The target is an Lrp/AsnC ligand binding domain-containing protein from Paracoccaceae, possibly a single domain of it: MHCVFVQLRCEPGKTYDVADAIWEREIVSELYSTSGDYDLLMKIYVPDDADIGRFINEKLLDIPGISRSLTTLTFRAF

The starting design is a 72-residue minibinder: PSDEEILDEAAEYALSVSAGFVPNVPSQEVKVIFEREDDGEEIIYTAVVDGVFNKKTGKFDKTVSLSVERFQ

The two are predicted to dock like this:
Amino acid sequence: MHCVFVQLRCEPGKTYDVADAIWEREIVSELYSTSGDYDLLMKIYVPDDADIGRFINEKLLDIPGISRSLTTLTFRAF
Amino acid sequence: PSDEEILDEAAEYALSVSAGFVPNVPSQEVKVIFEREDDGEEIIYTAVVDGVFNKKTGKFDKTVSLSVERFQ
């Protein structure tokens, strides 16, 4: 399992609808509302044999109201 | 490995993940962070791919940014 963080900026007034849609997809371990440049922060575990980019974006593709995303992957280098 | 080699690996991984960008979210960014400790110094390598969907070409316009930060 890879641990991946995704932050989302939502269209005005859409944050709760987006958060509800994310919860219904049952892909997040943690979901927070945040202030600043992004509205939501989520922690996702991705299977080792899955394409991380495809896994995340396929789960978010149908959710209306997302204007920007940031996916952060961290690794302990060598 | 050198700083450049580590940054190149991070950039390649970020670009690989960015291949999954989709037009439903027209602005997307991938940040890949490698952490390393060397002789008591913590080193943070960051690669960022920022993509904006171009409706005229049907593709994301991508830029790559790299940085290294050292902490004692």

The site is an exposed target strand, Ser67 to Ala77, and a neighbouring helical surface that includes Asn57 and Leu61. The binder's first strand pairs with target Ser69, Thr71, Leu73, Phe75 and Ala77 through backbone hydrogen bonds. Its first helix rests against target Leu73 and Phe75, and the intervening loop reaches the helical surface. All structures and effects described here are computed, and no binding was measured. Each round modifies the reference, the best design so far, and is compared with it.

Round 1 combines Val22Phe, Pro26Thr, Ile33His and Phe34Val, and predicted binding is sharply reduced. In the reference, Val22 lies against target Asn57 and Leu61, Pro26 grazes target Ile66 and Ser67, and Ile33 and Phe34 cover target Thr74 and Phe75, respectively. The variant cannot be placed reliably on the target, so its contacts are unknown and no single substitution can be blamed.

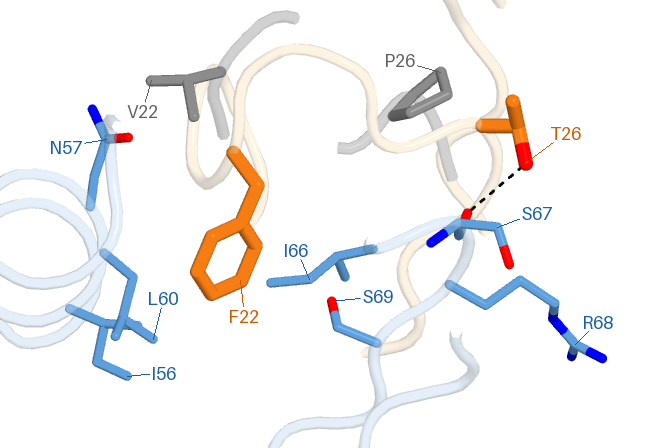
Val22Phe and Pro26Thr near target Asn57, Ile66 and Ser67, with old side chains in gray, new ones in orange and target residues in blue. Throughout, dashed lines are the polar contacts of just the one model drawn; a bond that most other predictions lack is treated as absent in the text.

In round 2, Pro1Gln, Tyr13Leu, Val17Ile and Ser27Asp leave predicted binding essentially unchanged. Asp27 adds a salt bridge to target Arg68, and the larger Ile17 reaches target Ile52, Gly53 and Leu73. Leu13 keeps the tyrosine's contacts, while position 1 has no lasting ones. Binder Val32 loses target Leu73. The added contacts bring no net benefit, and the starting design remains the reference.

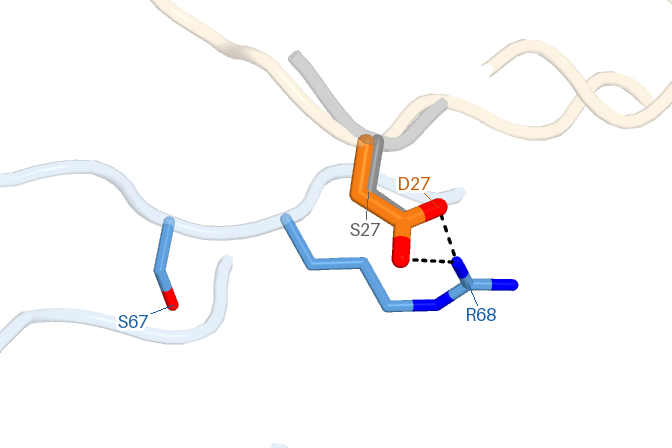
Ser27Asp beside target Ser67 and Arg68.

Round 3 introduces Tyr13Arg, Asn24Leu, Val25Ala and Lys31Arg, with a neutral predicted effect. Leu24 exchanges hydrogen bonds to the backbone of target Leu61 and Ile63 for packing against Asn57, Leu60, Leu61 and Ile66. Arg31 gains a hydrogen bond to target Thr72, Ala25 stays against target Ile66 and Arg68, and Arg13 keeps target Phe75 but loses Leu73. Gains and losses may cancel, and none of the substitutions is kept.

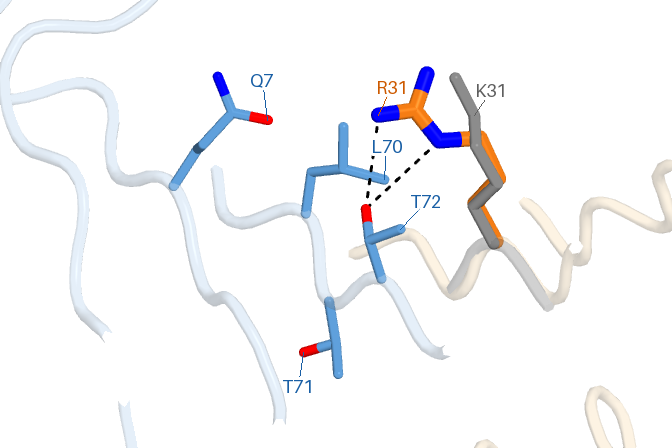
Lys31Arg with target Gln7, Leu70, Thr71 and Thr72.

Asn24Val, alone in round 4, is predicted to destabilize the complex severely. No dependable binding geometry emerges. Valine cannot make the asparagine's side-chain hydrogen bonds to the target backbone, but neither could the leucine tolerated in round 3. Leucine may have compensated through packing that the shorter, β-branched valine cannot reach, although its accompanying substitutions could also have helped.

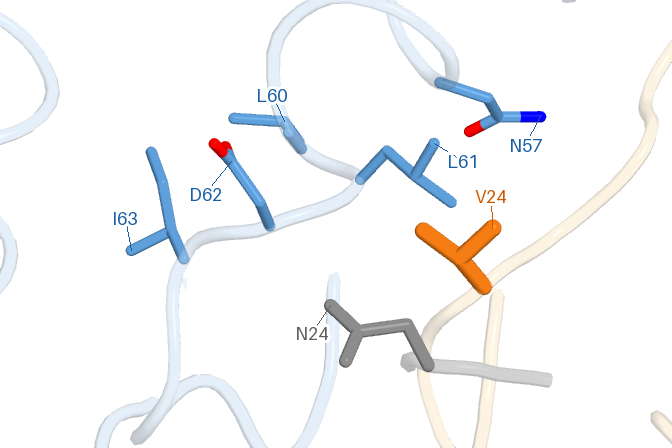
Asn24Val near target Leu61, Asp62 and Ile63.

The round 5 variant, Gln28Pro, underperforms by a wide margin in silico. Gln28 only brushes target Asn57 and Ser69, and the proline stays marginally near Ser69. The losses occur elsewhere: hydrogen bonds from binder Gly20 to target Asn57 and from binder Asn24 to target Leu61 disappear, as does Tyr13 packing on target Leu73. Proline has a constrained backbone and no amide hydrogen, so it probably distorts the start of the pairing strand.

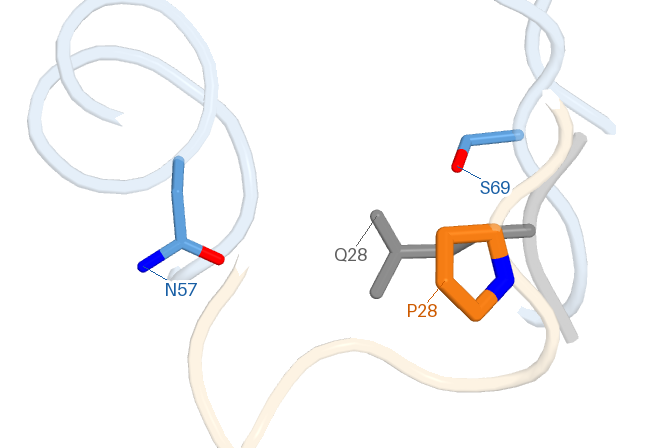
Gln28Pro with target Asn57 and Ser69.

Round 6 tests Tyr13Leu by itself, and predicted binding is improved. The tyrosine touched target Leu73 and Phe75, whereas the leucine in this model touches only Phe75, so no new contact explains the gain. A compact nonpolar side chain may let the helix settle more comfortably against this hydrophobic patch. The result also suggests that the other round 2 substitutions masked a benefit. This variant becomes the reference.

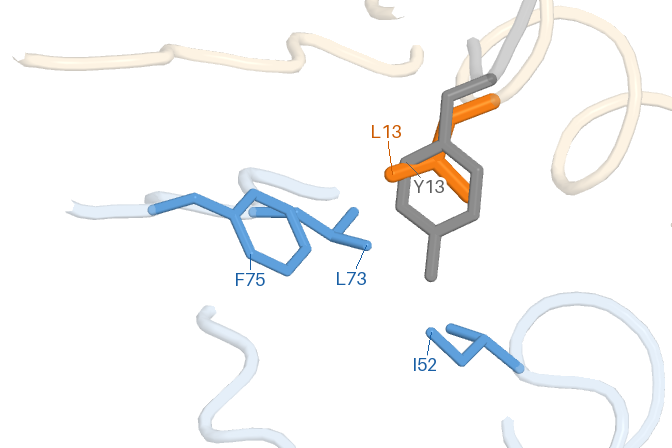
Tyr13Leu with target Ile52, Leu73 and Phe75.

For round 7, comprising Phe21Ile, Ser27Lys, Gln28Leu and Glu35Ile, the predicted effect is negative. Lys27 puts a positive charge near target Arg68, where serine made a hydrogen bond, and binder Glu29 loses its salt bridge to that arginine. Leu28 gives up the hydrogen bond to target Asn57 that Gln28 makes in the current reference. Ile21 and Ile35 gain packing on target Gly53 and Arg76, respectively. Charge repulsion is a plausible contributor, though it is not isolated.

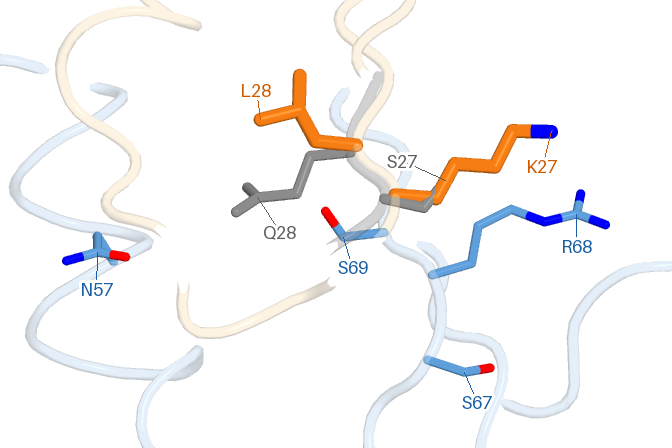
Ser27Lys and Gln28Leu near target Asn57, Arg68 and Ser69.

With Pro26Val in round 8, predicted binding is greatly reduced. Neither residue makes more than glancing contact with the target, around Ser67. However, binder Ser27 and Asp50 both lose their interactions with target Arg68. The proline's rigid ring probably matters for shaping the junction of loop and strand, which positions other residues around the arginine.

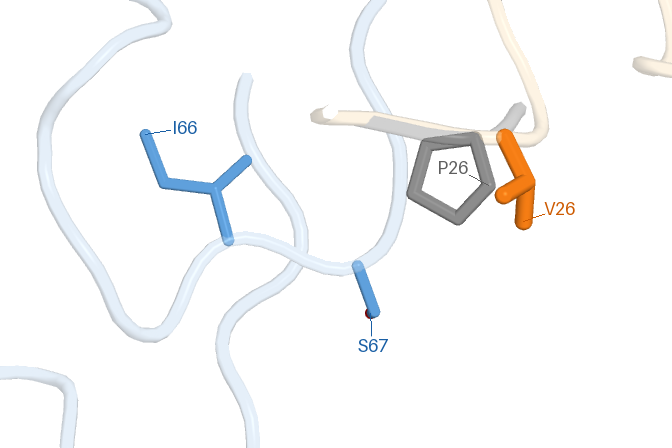
Pro26Val beside target Ile66 and Ser67.

Lys31Ala underperforms in silico in round 9. Alanine preserves the backbone pairing with target Thr71 and Leu73 and still touches Thr72, so the local contacts do not account for the decline. Farther away, the binder loses the Gly20 hydrogen bond to target Asn57 and the polar contacts of Ser27 and Asp50 with target Arg68. Alanine's low preference for β-strands may loosen the paired segment.

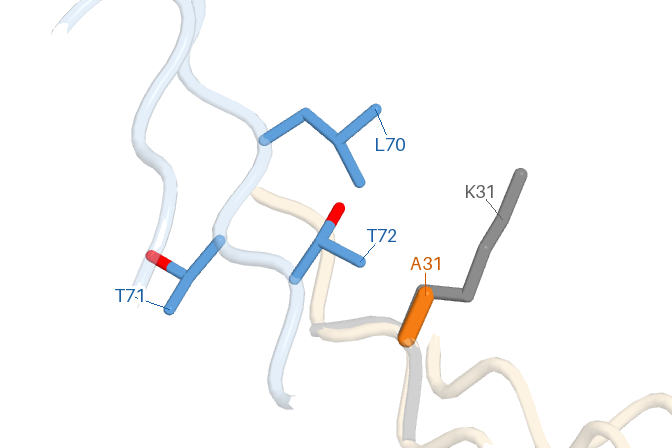
Lys31Ala opposite target Leu70, Thr71 and Thr72.

Round 10 brings together Phe21Thr, Val25Trp, Pro26Met and Val30Trp, and the predicted effect is strongly negative. Trp30 reaches target Gly53, Ile56 and Thr71, Met26 gains packing around target Leu61 and Arg68, and Thr21 remains peripheral. Trp25, however, loses the valine's close fit against target Ile66 and Arg68. The added bulk may displace the loop, and removal of Pro26, already costly alone, may be sufficient explanation.

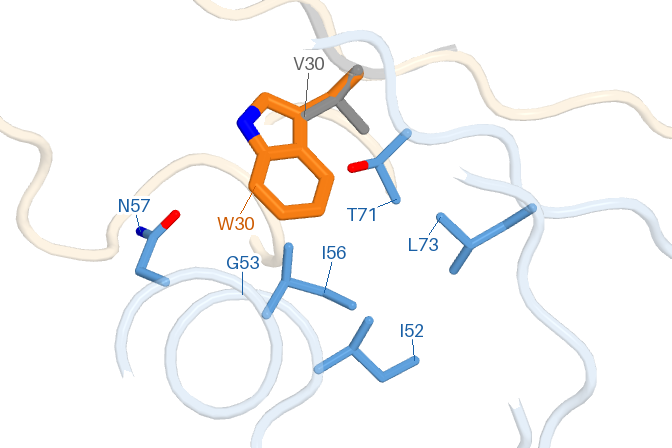
Val30Trp near target Gly53, Ile56 and Thr71.

In round 11, Gln28His, Lys31Ile, Glu35Gly and Leu66Lys are together predicted to destabilize the complex. His28 lacks the hydrogen bond to target Asn57, and Ile31 packs against target Leu70 instead of Thr72. Gly35 abandons backbone pairing with target Phe75 and Ala77 in favor of Phe78, suggesting that a flexible residue lets the strand end slip. Binder position 66 makes no persistent target contact in either form.

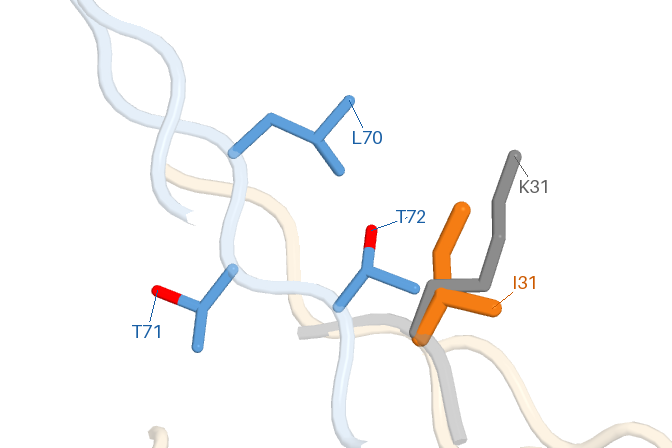
Lys31Ile opposite target Leu70, Thr71 and Thr72.

Round 12 applies Leu13Ile, Val25Ser, Glu29Lys and Phe34Leu, and predicted binding is much reduced. Ile13 and Leu34 both retain target Phe75, while Ser25 trades packing on target Arg68 for a hydrogen bond to the Ser67 backbone. Lys29 keeps its strand pairing but cannot form the glutamate's salt bridge to target Arg68, and binder Ser27 and Asp50 lose their polar contacts with it too. The charge reversal is the likeliest cause, though it is not tested separately.

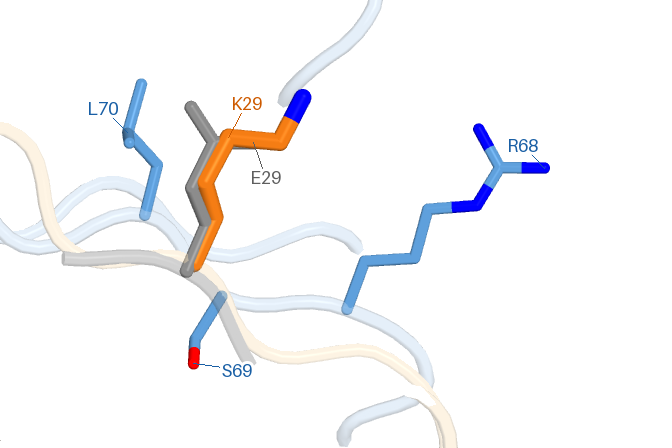
Glu29Lys with target Arg68, Ser69 and Leu70.

Predicted binding is unchanged by Arg36Val in round 13. The arginine rests on target Ala77 at the far end of the paired strands, whereas valine has no consistent target contact. This peripheral packing appears dispensable, and the reference is retained.

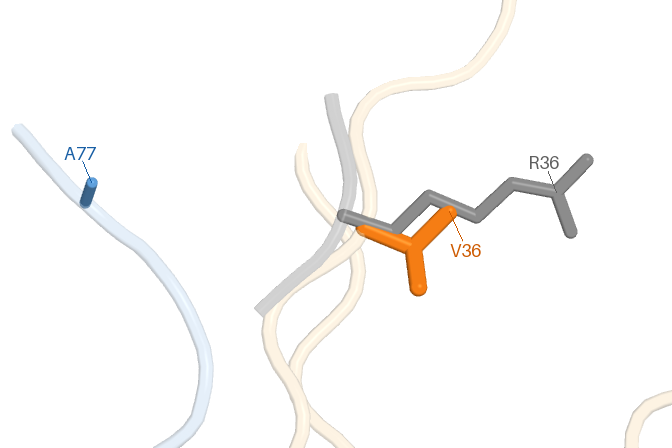
Arg36Val beside target Ala77.

The round 14 set of Val22Ser, Ser27Gly, Gln28His and Lys31Glu outperforms the reference in silico. Ser22 replaces nonpolar packing on target Asn57 with backbone and side-chain hydrogen bonding, better matching that polar amide, while binder Gly20 and His28 no longer bond to it. Glu31 adds a hydrogen bond to the hydroxyl-bearing target Thr72. Gly27 gives up contact with target Arg68 but keeps its pairing with Ser69. Binder Phe21, though unaltered, now packs against target Gly53, Ile56 and Leu61, suggesting that the loop has reseated. Credit cannot be divided among the substitutions, and all four pass into the new reference.

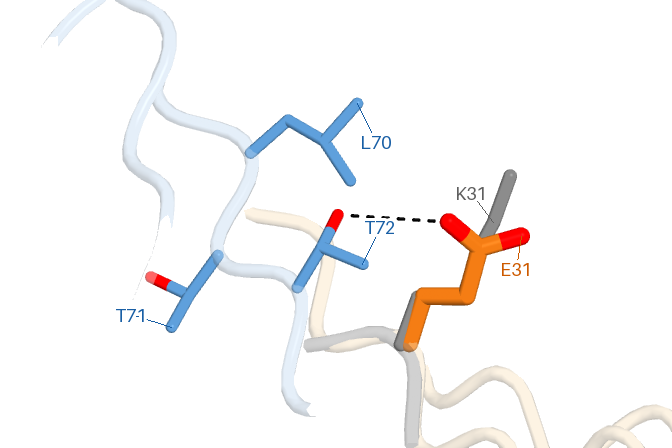
Lys31Glu opposite target Leu70, Thr71 and Thr72.

Gly51Ala, in round 15, has no appreciable predicted effect. The position lies on the binder's second strand and makes only fringe contact with target Arg68 before and after. Binder Pro26 loses its packing on target Ser67 at no evident cost. The substitution is not adopted.

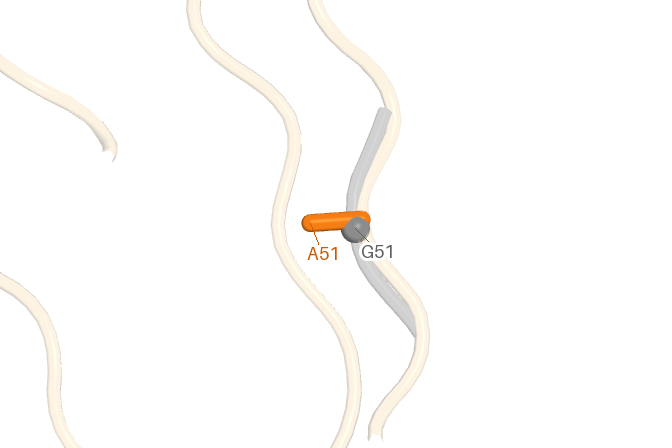
Gly51Ala, with no target residue near enough to be drawn.

Round 16 makes the single substitution Glu35Arg, and predicted binding is reduced. Backbone pairing with target Phe75 and Ala77 persists, but at a distance binder Val17 loses target Gly53, and Phe21 loses both Gly53 and Ile56. New contacts from binder Pro1 and Asn24 do not compensate. A positive charge may be unwelcome near target Arg76, although no direct repulsion is seen.

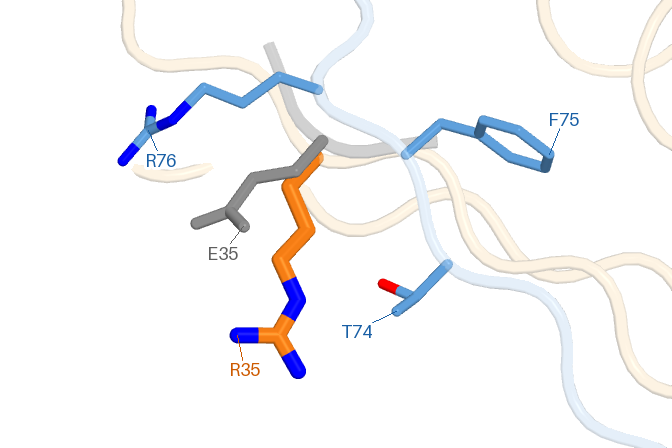
Glu35Arg with target Thr74, Phe75 and Arg76.

In round 17, the combination of Phe21Met, Glu31Val, Phe34Met and Glu35Lys underperforms in silico. Met21 only skims the helical surface on which the aromatic ring packed, and Val31 cannot hydrogen-bond to the side chain of target Thr72. Met34 still touches target Phe75, and Lys35 maintains the pairing but again makes this position positive. Any of these changes could contribute.

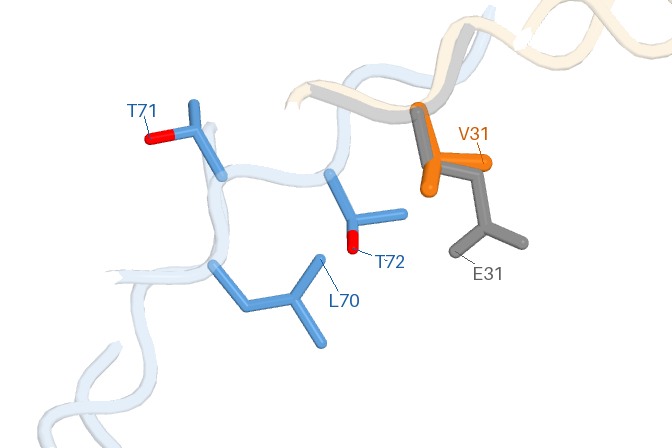
Glu31Val opposite target Leu70, Thr71 and Thr72.

The best design overall is the round 14 variant, carrying Tyr13Leu, Val22Ser, Ser27Gly, Gln28His and Lys31Glu. Its interface is modelled with confidence, and it far outperforms the starting design in silico.

Its sequence is: PSDEEILDEAAELALSVSAGFSPNVPGHEVEVIFEREDDGEEIIYTAVVDGVFNKKTGKFDKTVSLSVERFQ

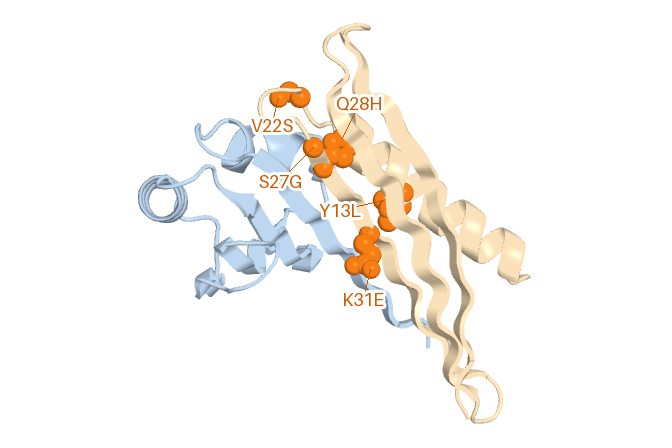
The final complex, with the target in pale blue, the binder in pale orange and side chains that differ from the start as orange spheres.

The predictions favor a binder that pairs with the target strand from Ser69 to Ala77, here through positions 27, 29, 31, 33 and 35. Acidic side chains at 29 and 50 complement target Arg68, a long polar residue at 31 suits target Thr72, and glutamate is the best residue tried at 35. Nonpolar Leu13, Val32 and Phe34 cover target Phe75, with leucine preferred to tyrosine at 13. On the helical side, the favored arrangement has Val17 and aromatic Phe21 against the target surface around Gly53, a small polar residue at 22 for target Asn57, and Asn24 bonded to the backbone of target Leu61. Compact Val25 fits against target Ile66, and Pro26 appears to hold the loop in shape.

The single substitutions argue against valine at 24 or 26, proline at 28, alanine at 31 and arginine at 35. Less conclusively, the combined ones disfavor positive charge near target Arg68, tryptophan at 25 or 30 and glycine at 35. Binder positions 36 and 51 tolerate the changes tried, and extra contacts alone do not ensure better predicted binding.